Student: The target is the DNA repair protein RecO from an unclassified Spiroplasma: MTTKISGIIVNKQDYQLVDAIVNIYTINGIIAIYCPGVRKITSKNQAFLQLFNYCEFELFFAYSKNKMHRLKTGVILETFPNIHSNYERLMVTNYLVKLYSELSEDTNIIFNELLVILQTINNDKNEVKKLFCFFNF

The starting design is a 69-residue minibinder: DPLERLKERGRENADSLLADARDYFRRYRADPENKEDLVVILFLAAVVLDGTDGEKREDVKELLREIRQ

Computed backbone of the complex, before any changes:
């Protein structure tokens, strides 16, 4: 009764005392995942559920519009630490994720694009910073 | 206040930013392995969309469609 799906964490919000709701960008669009207990100090999922992590999620899948998928477990496939350590990279990434969320109707092509974009921003030394650092001033 | 300046720039300079994005698209099309150019194009598009509060949505969608061809 579980389904595996790969996705990029694009939003995380605290829910109730120790839970979180996480939005992931998948080849089928953005889906919401209820993540019970993940904010407990003993939780093994705290590092896993970091923004922009590319992960494989094992879910108790909800087929009803009125129910949310529930996290069983997951595996990190790729992380982007340089995005988090650099304000300009983080801001560019947030703009691009917002763009992808607002405009995509073909999520399959766009998902692969987003993954390449995250890799590019994470690994770029200078060009993205130069552009963002006021190429438009 | 760089975020406010960026939003204002997207609002006031949307057409020139889209023209810049199309210049980068021409360069990207000649060398598609340079994914940094793709990031630039998409960032400029995102700044235009955000700054114009969606008024340039169709122009942005057309540019993105061309990139994906």

How does it sit?

Tutor: Every structure and binding effect here is inferred by computation, not observed. The binder's second helix lays Leu38, Val39, Leu42 and Phe43 along a hydrophobic surface that includes target Tyr95, Leu99, Ile117 and Leu131. The first and third helices flank it, and binder Asp50 and Arg68 form salt bridges with target Lys98 and Glu113, respectively.

Student: Binder Ala46, in helix two, touches target Tyr95 and Leu99. Does Ala46Leu make a better binder?

Tutor: No, it is predicted to be about the same. Leucine keeps only the Leu99 contact, so its bulk seems tolerated but unrewarded. The starting design remains the parent, which changes only when a step improves on it.

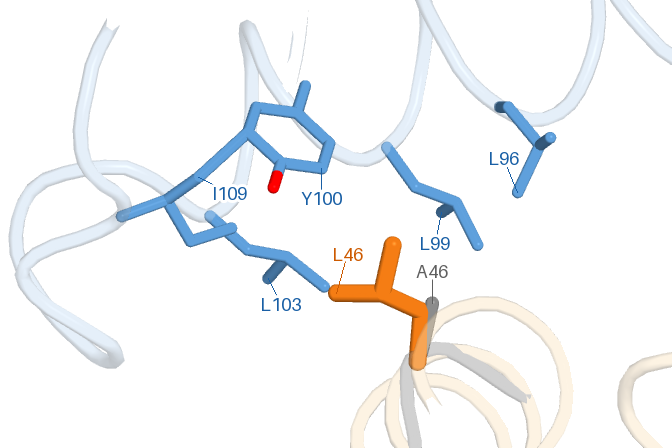
Ala46Leu, with the old side chain gray, the new one orange, and target residues including Leu99 and Tyr100 blue. Here and below, any dashes link polar atoms that lie close in one sampled model; the text follows the consensus of the predictions, so the two can differ.

Student: On the same helix, Leu38 rests against target Ile117. Does Leu38Ala hurt binding?

Tutor: Yes, predicted binding falls sharply. Alanine makes no lasting contact, and binder Lys35, Val39 and Leu42 lose some packing too. Leucine probably helps seat this whole stretch.

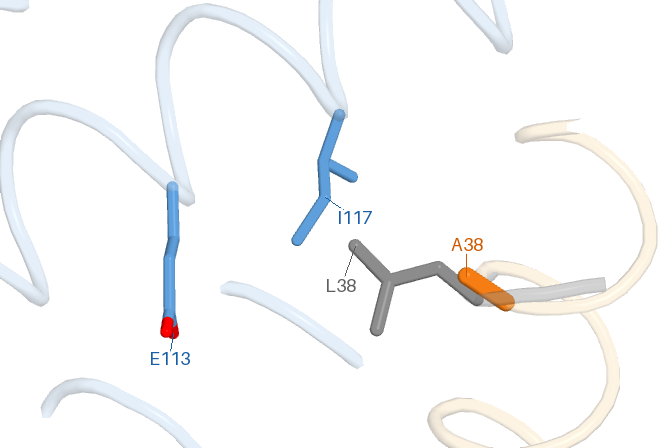
Leu38Ala beside target Glu113 and Ile117.

Student: Binder Glu36 touches target Glu127 and lies near Asp124. How does Glu36Asp fare against the parent?

Tutor: About equally, in the prediction. Aspartate sits close to both target acids, so shortening the side chain presumably leaves the repulsion unresolved.

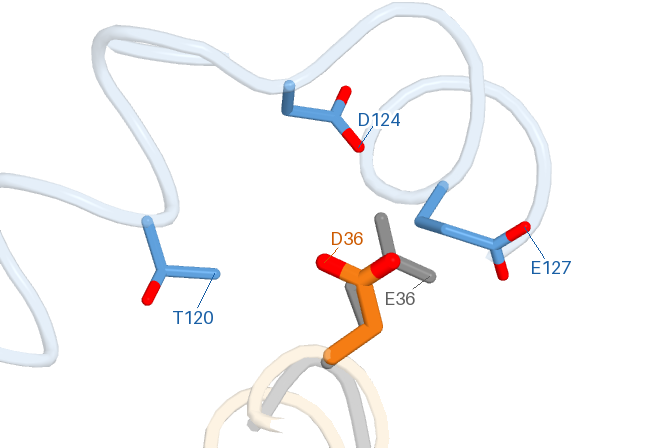
Glu36Asp with target Thr120, Asp124 and Glu127.

Student: Lys61, in the binder's third helix, contacts target Leu103. Is Lys61Arg stronger than the parent?

Tutor: No, it is modelled as weaker. Arginine keeps Leu103 and adds a salt bridge to target Asp106, while binder Val39 loses target Ile117. These contacts don't clearly explain the decline.

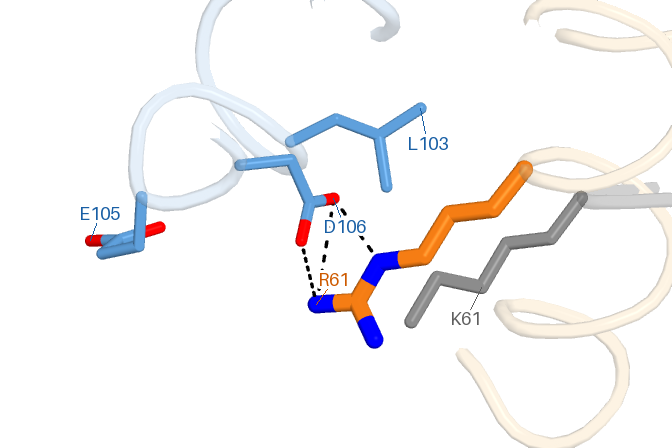
Lys61Arg near target Leu103, Glu105 and Asp106.

Student: Back at binder Ala46, against target Tyr95 and Leu99, does Ala46Phe improve the binder?

Tutor: No, it is predicted to be worse. The ring reaches target Leu96, Leu99, Tyr100 and Leu103, but the binder shifts and its Leu42 loses Leu99. There seems to be room for leucine, whereas a rigid ring forces a rearrangement.

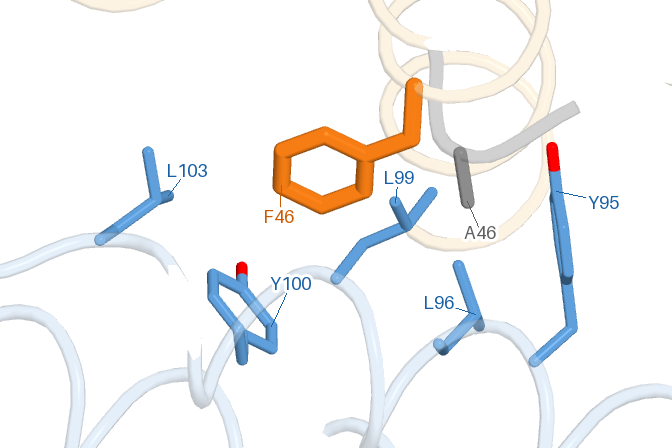
Ala46Phe among target Tyr95, Leu96, Leu99, Tyr100 and Leu103.

Student: Binder Asp20, in helix one, has no stable contact, and Val40, in helix two, meets target Leu131. Do Asp20Asn and Val40Phe together hurt binding?

Tutor: No, computed binding is essentially unchanged. Phe40 keeps Leu131 and adds target Phe134, which Asn20 just grazes. Touching more surface does not necessarily help.

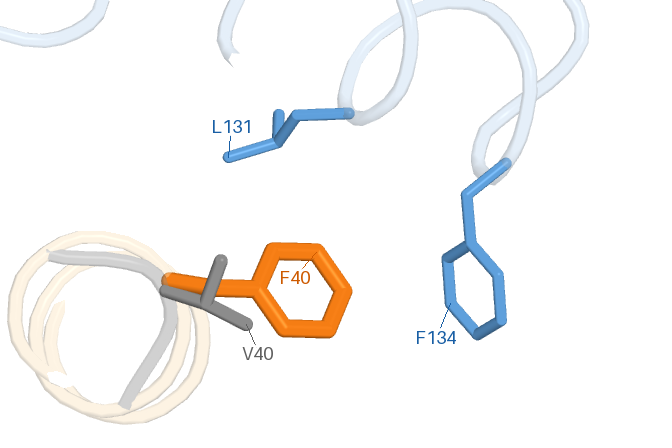
Val40Phe with target Leu131 and Phe134.

Student: Binder Leu42 nestles against target Leu99, Tyr100 and Ile117. How does Leu42His compare with the parent?

Tutor: The prediction puts them about level. Histidine gives up Leu99, keeps the other packing, and hydrogen-bonds to target Tyr100 and Glu113. The polar bonds may offset the lost hydrophobic contact.

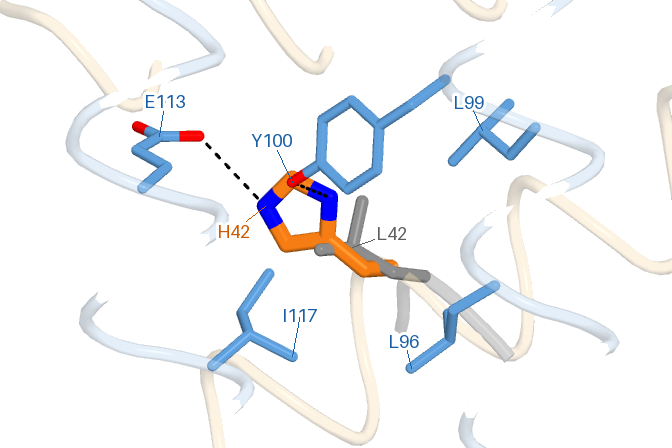
Leu42His amid target Leu99, Tyr100, Glu113 and Ile117.

Student: Its neighbour Phe43 lies against target Val92, Tyr95 and Leu131. Is Phe43His a stronger binder?

Tutor: No, it is expected to be far weaker. Histidine touches target Tyr95, Leu96 and Phe135, losing Val92 and Leu131, and packing loosens elsewhere. A smaller, polar ring probably suits this oily pocket poorly.

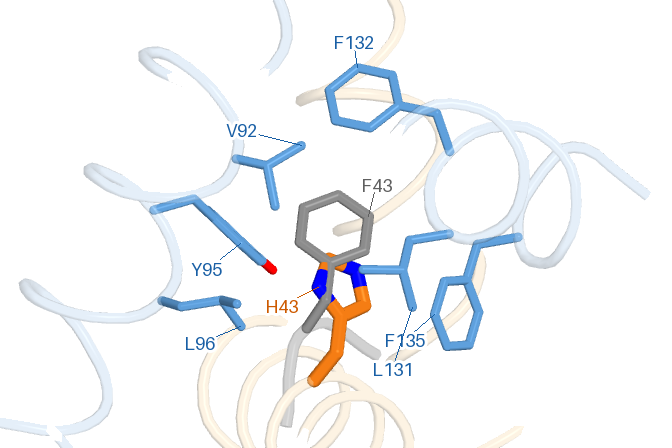
Phe43His with target Val92, Tyr95, Leu96, Leu131 and Phe135.

Student: Arg9, in the binder's first helix, hydrogen-bonds to the backbone of target Asn136. Does Arg9Lys make a better binder?

Tutor: No, the prediction is much the same. Lysine trades that bond for packing against target Phe135 and Phe137, suggesting the bond is replaceable.

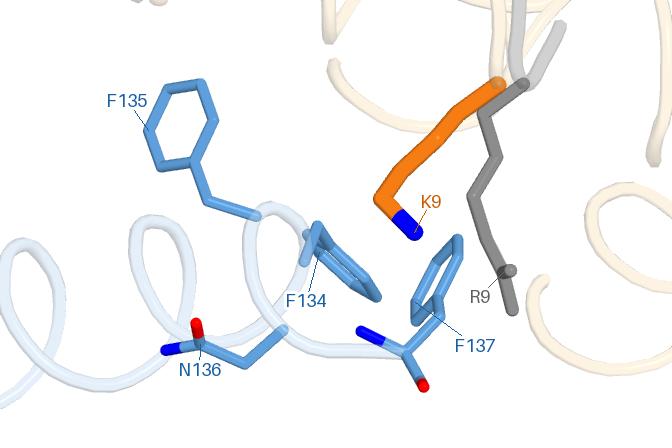
Arg9Lys beside target Phe134, Phe135, Asn136 and Phe137.

Student: Binder Leu3, in helix one, touches target Met91, and Leu49, in helix two, touches target Leu103. Do Leu3Phe and Leu49Tyr together harm binding?

Tutor: No, they help predicted binding, and this becomes the parent. Phe3 settles against target Tyr95 and Phe135, while Tyr49 has no consistent partner and binder Asp50 loses its salt bridge. Aromatic packing may explain the gain, but neither mutation is tested alone.

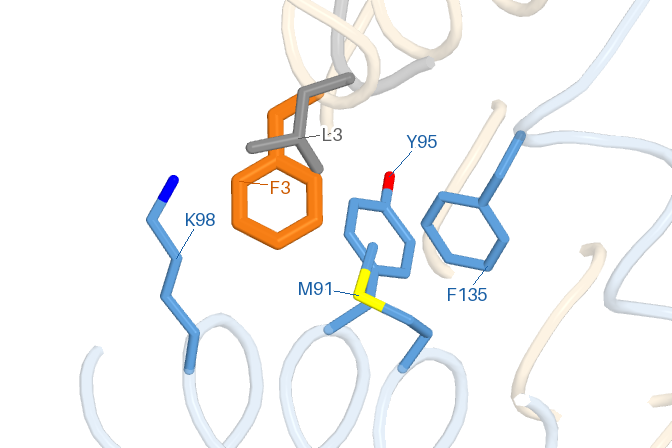
Leu3Phe near target Met91, Tyr95, Lys98 and Phe135.

Student: Binder Arg9 now touches target Phe134, and Phe43 fills the pocket including target Val92, Leu96 and Leu131. How does Arg9Leu with Phe43Arg fare?

Tutor: Far worse in the prediction, with no reliable placement of the binder. Burying a charge in that pocket is a plausible cause, consistent with Phe43His, though Arg9Leu may contribute.

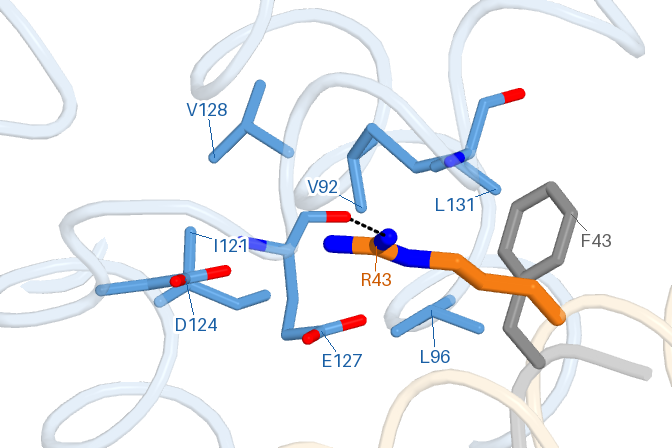
Phe43Arg with target residues including Val92, Leu96, Glu127 and Leu131.

Student: In this parent, binder Leu42 contacts only target Ile117. Is Leu42Met stronger?

Tutor: Yes, it is modelled as stronger and is carried forward. Methionine keeps Ile117 and also reaches target Tyr100. Its longer, flexible side chain probably spans the two more easily while staying hydrophobic.

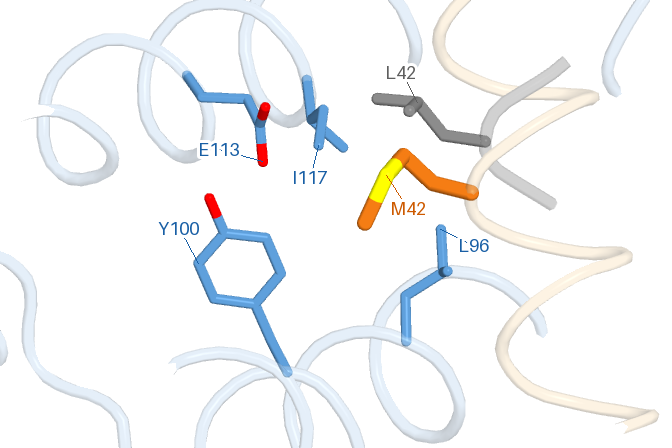
Leu42Met among target Leu96, Tyr100, Glu113 and Ile117.

Student: Binder Lys35, early in helix two, lies along target Val116 and Thr120. Does Lys35His improve the design?

Tutor: No, predicted binding worsens. Histidine keeps both partners, so the local contacts offer no explanation. Farther away, binder Leu17 loses target Phe134, and binder Tyr49 and Leu64 lose target Leu103, perhaps reflecting altered seating.

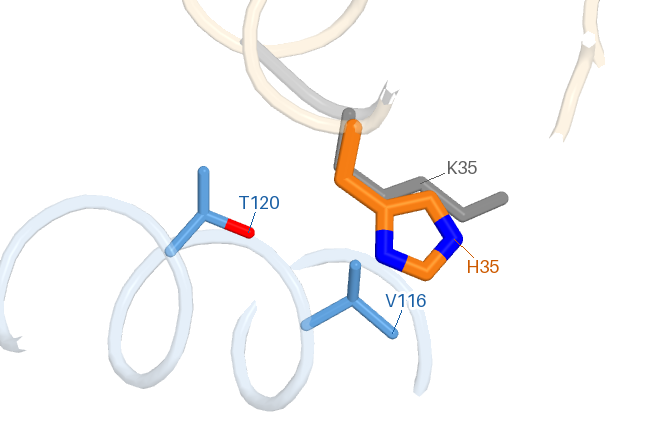
Lys35His beside target Val116 and Thr120.

Student: Binder Arg68, ending helix three, touches target Ile110, forms a salt bridge with Glu113 and hydrogen-bonds to the backbone of Leu103. Does Arg68Gln hurt binding?

Tutor: No, it is predicted to help, giving a new parent. Glutamine keeps Ile110 and hydrogen-bonds to target Glu113 and the backbone of Ile109. The backbone of binder Met42 also gains a bond to target Tyr100. The shorter amide may fit this loop well enough to outweigh the lost salt bridge.

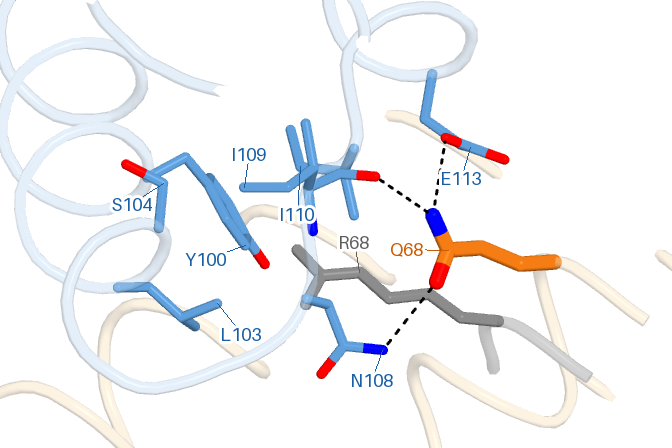
Arg68Gln with target Leu103, Ile109, Ile110 and Glu113.

Student: Binder Phe3 now meets target Met91, Asn94, Tyr95 and Lys98. Is Phe3Tyr stronger than the parent?

Tutor: No, computed binding is equivalent. Tyrosine keeps Tyr95 and exchanges the others for target Phe137. Either ring seems to serve, with no evident benefit from the hydroxyl.

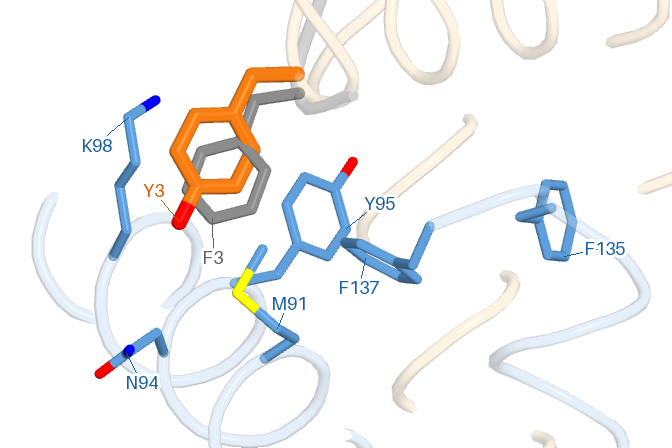
Phe3Tyr near target Met91, Asn94, Tyr95, Lys98 and Phe137.

Student: Binder Leu44 now lacks a stable contact, while Asp50, on the same helix, hydrogen-bonds to target Tyr95 and touches Leu99. Do Leu44Val and Asp50Tyr make a better binder?

Tutor: No, a far worse one by prediction. Val44 reaches target Phe134 and Phe135, and Tyr50 hydrogen-bonds to target Glu102 and the backbone of Lys98 and Leu99. But the bond to Tyr95 disappears, and binder Phe3 and Leu6 lose packing. Tyrosine may crowd out helix one, though the two mutations' effects cannot be separated.

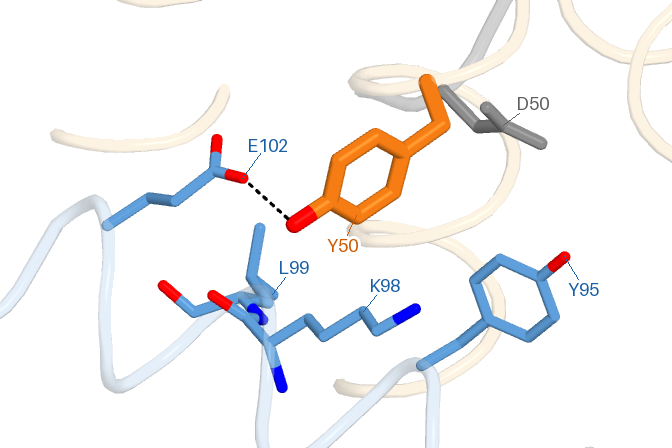
Asp50Tyr with target Tyr95, Lys98, Leu99 and Glu102.

Student: Which design comes out best overall?

Tutor: The one carrying Leu3Phe, Leu42Met, Leu49Tyr and Arg68Gln, which is predicted to bind far better than the start, with a confidently modelled interface: DPFERLKERGRENADSLLADARDYFRRYRADPENKEDLVVIMFLAAVVYDGTDGEKREDVKELLREIQQ

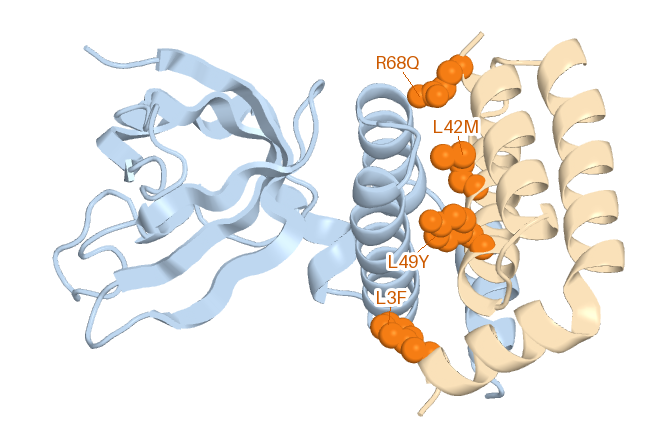
The final complex, with the target pale blue, the binder pale orange, and side chains that differ from the start as orange spheres.

Student: So what does this target want from a binder?

Tutor: The predictions favor a hydrophobic face on the binder's second helix: Leu38 near target Val116 and Ile117, a flexible Met42 between target Tyr100 and Ile117, and Phe43 in the pocket around target Val92 and Leu131. On the flanks, they favor Gln68 bonding to the target's loop at Ile109, and an aromatic residue at binder position 3 against target Tyr95, although that gain is seen only together with Tyr49.

They argue against trimming binder Leu38 to alanine, making position 43 polar, putting a large ring at 46, or combining Val44 with Tyr50. They also prefer lysine to histidine at 35 and to arginine at 61. Added contacts alone are a poor guide, since several mutations gain partners locally while the rest of the interface loses them.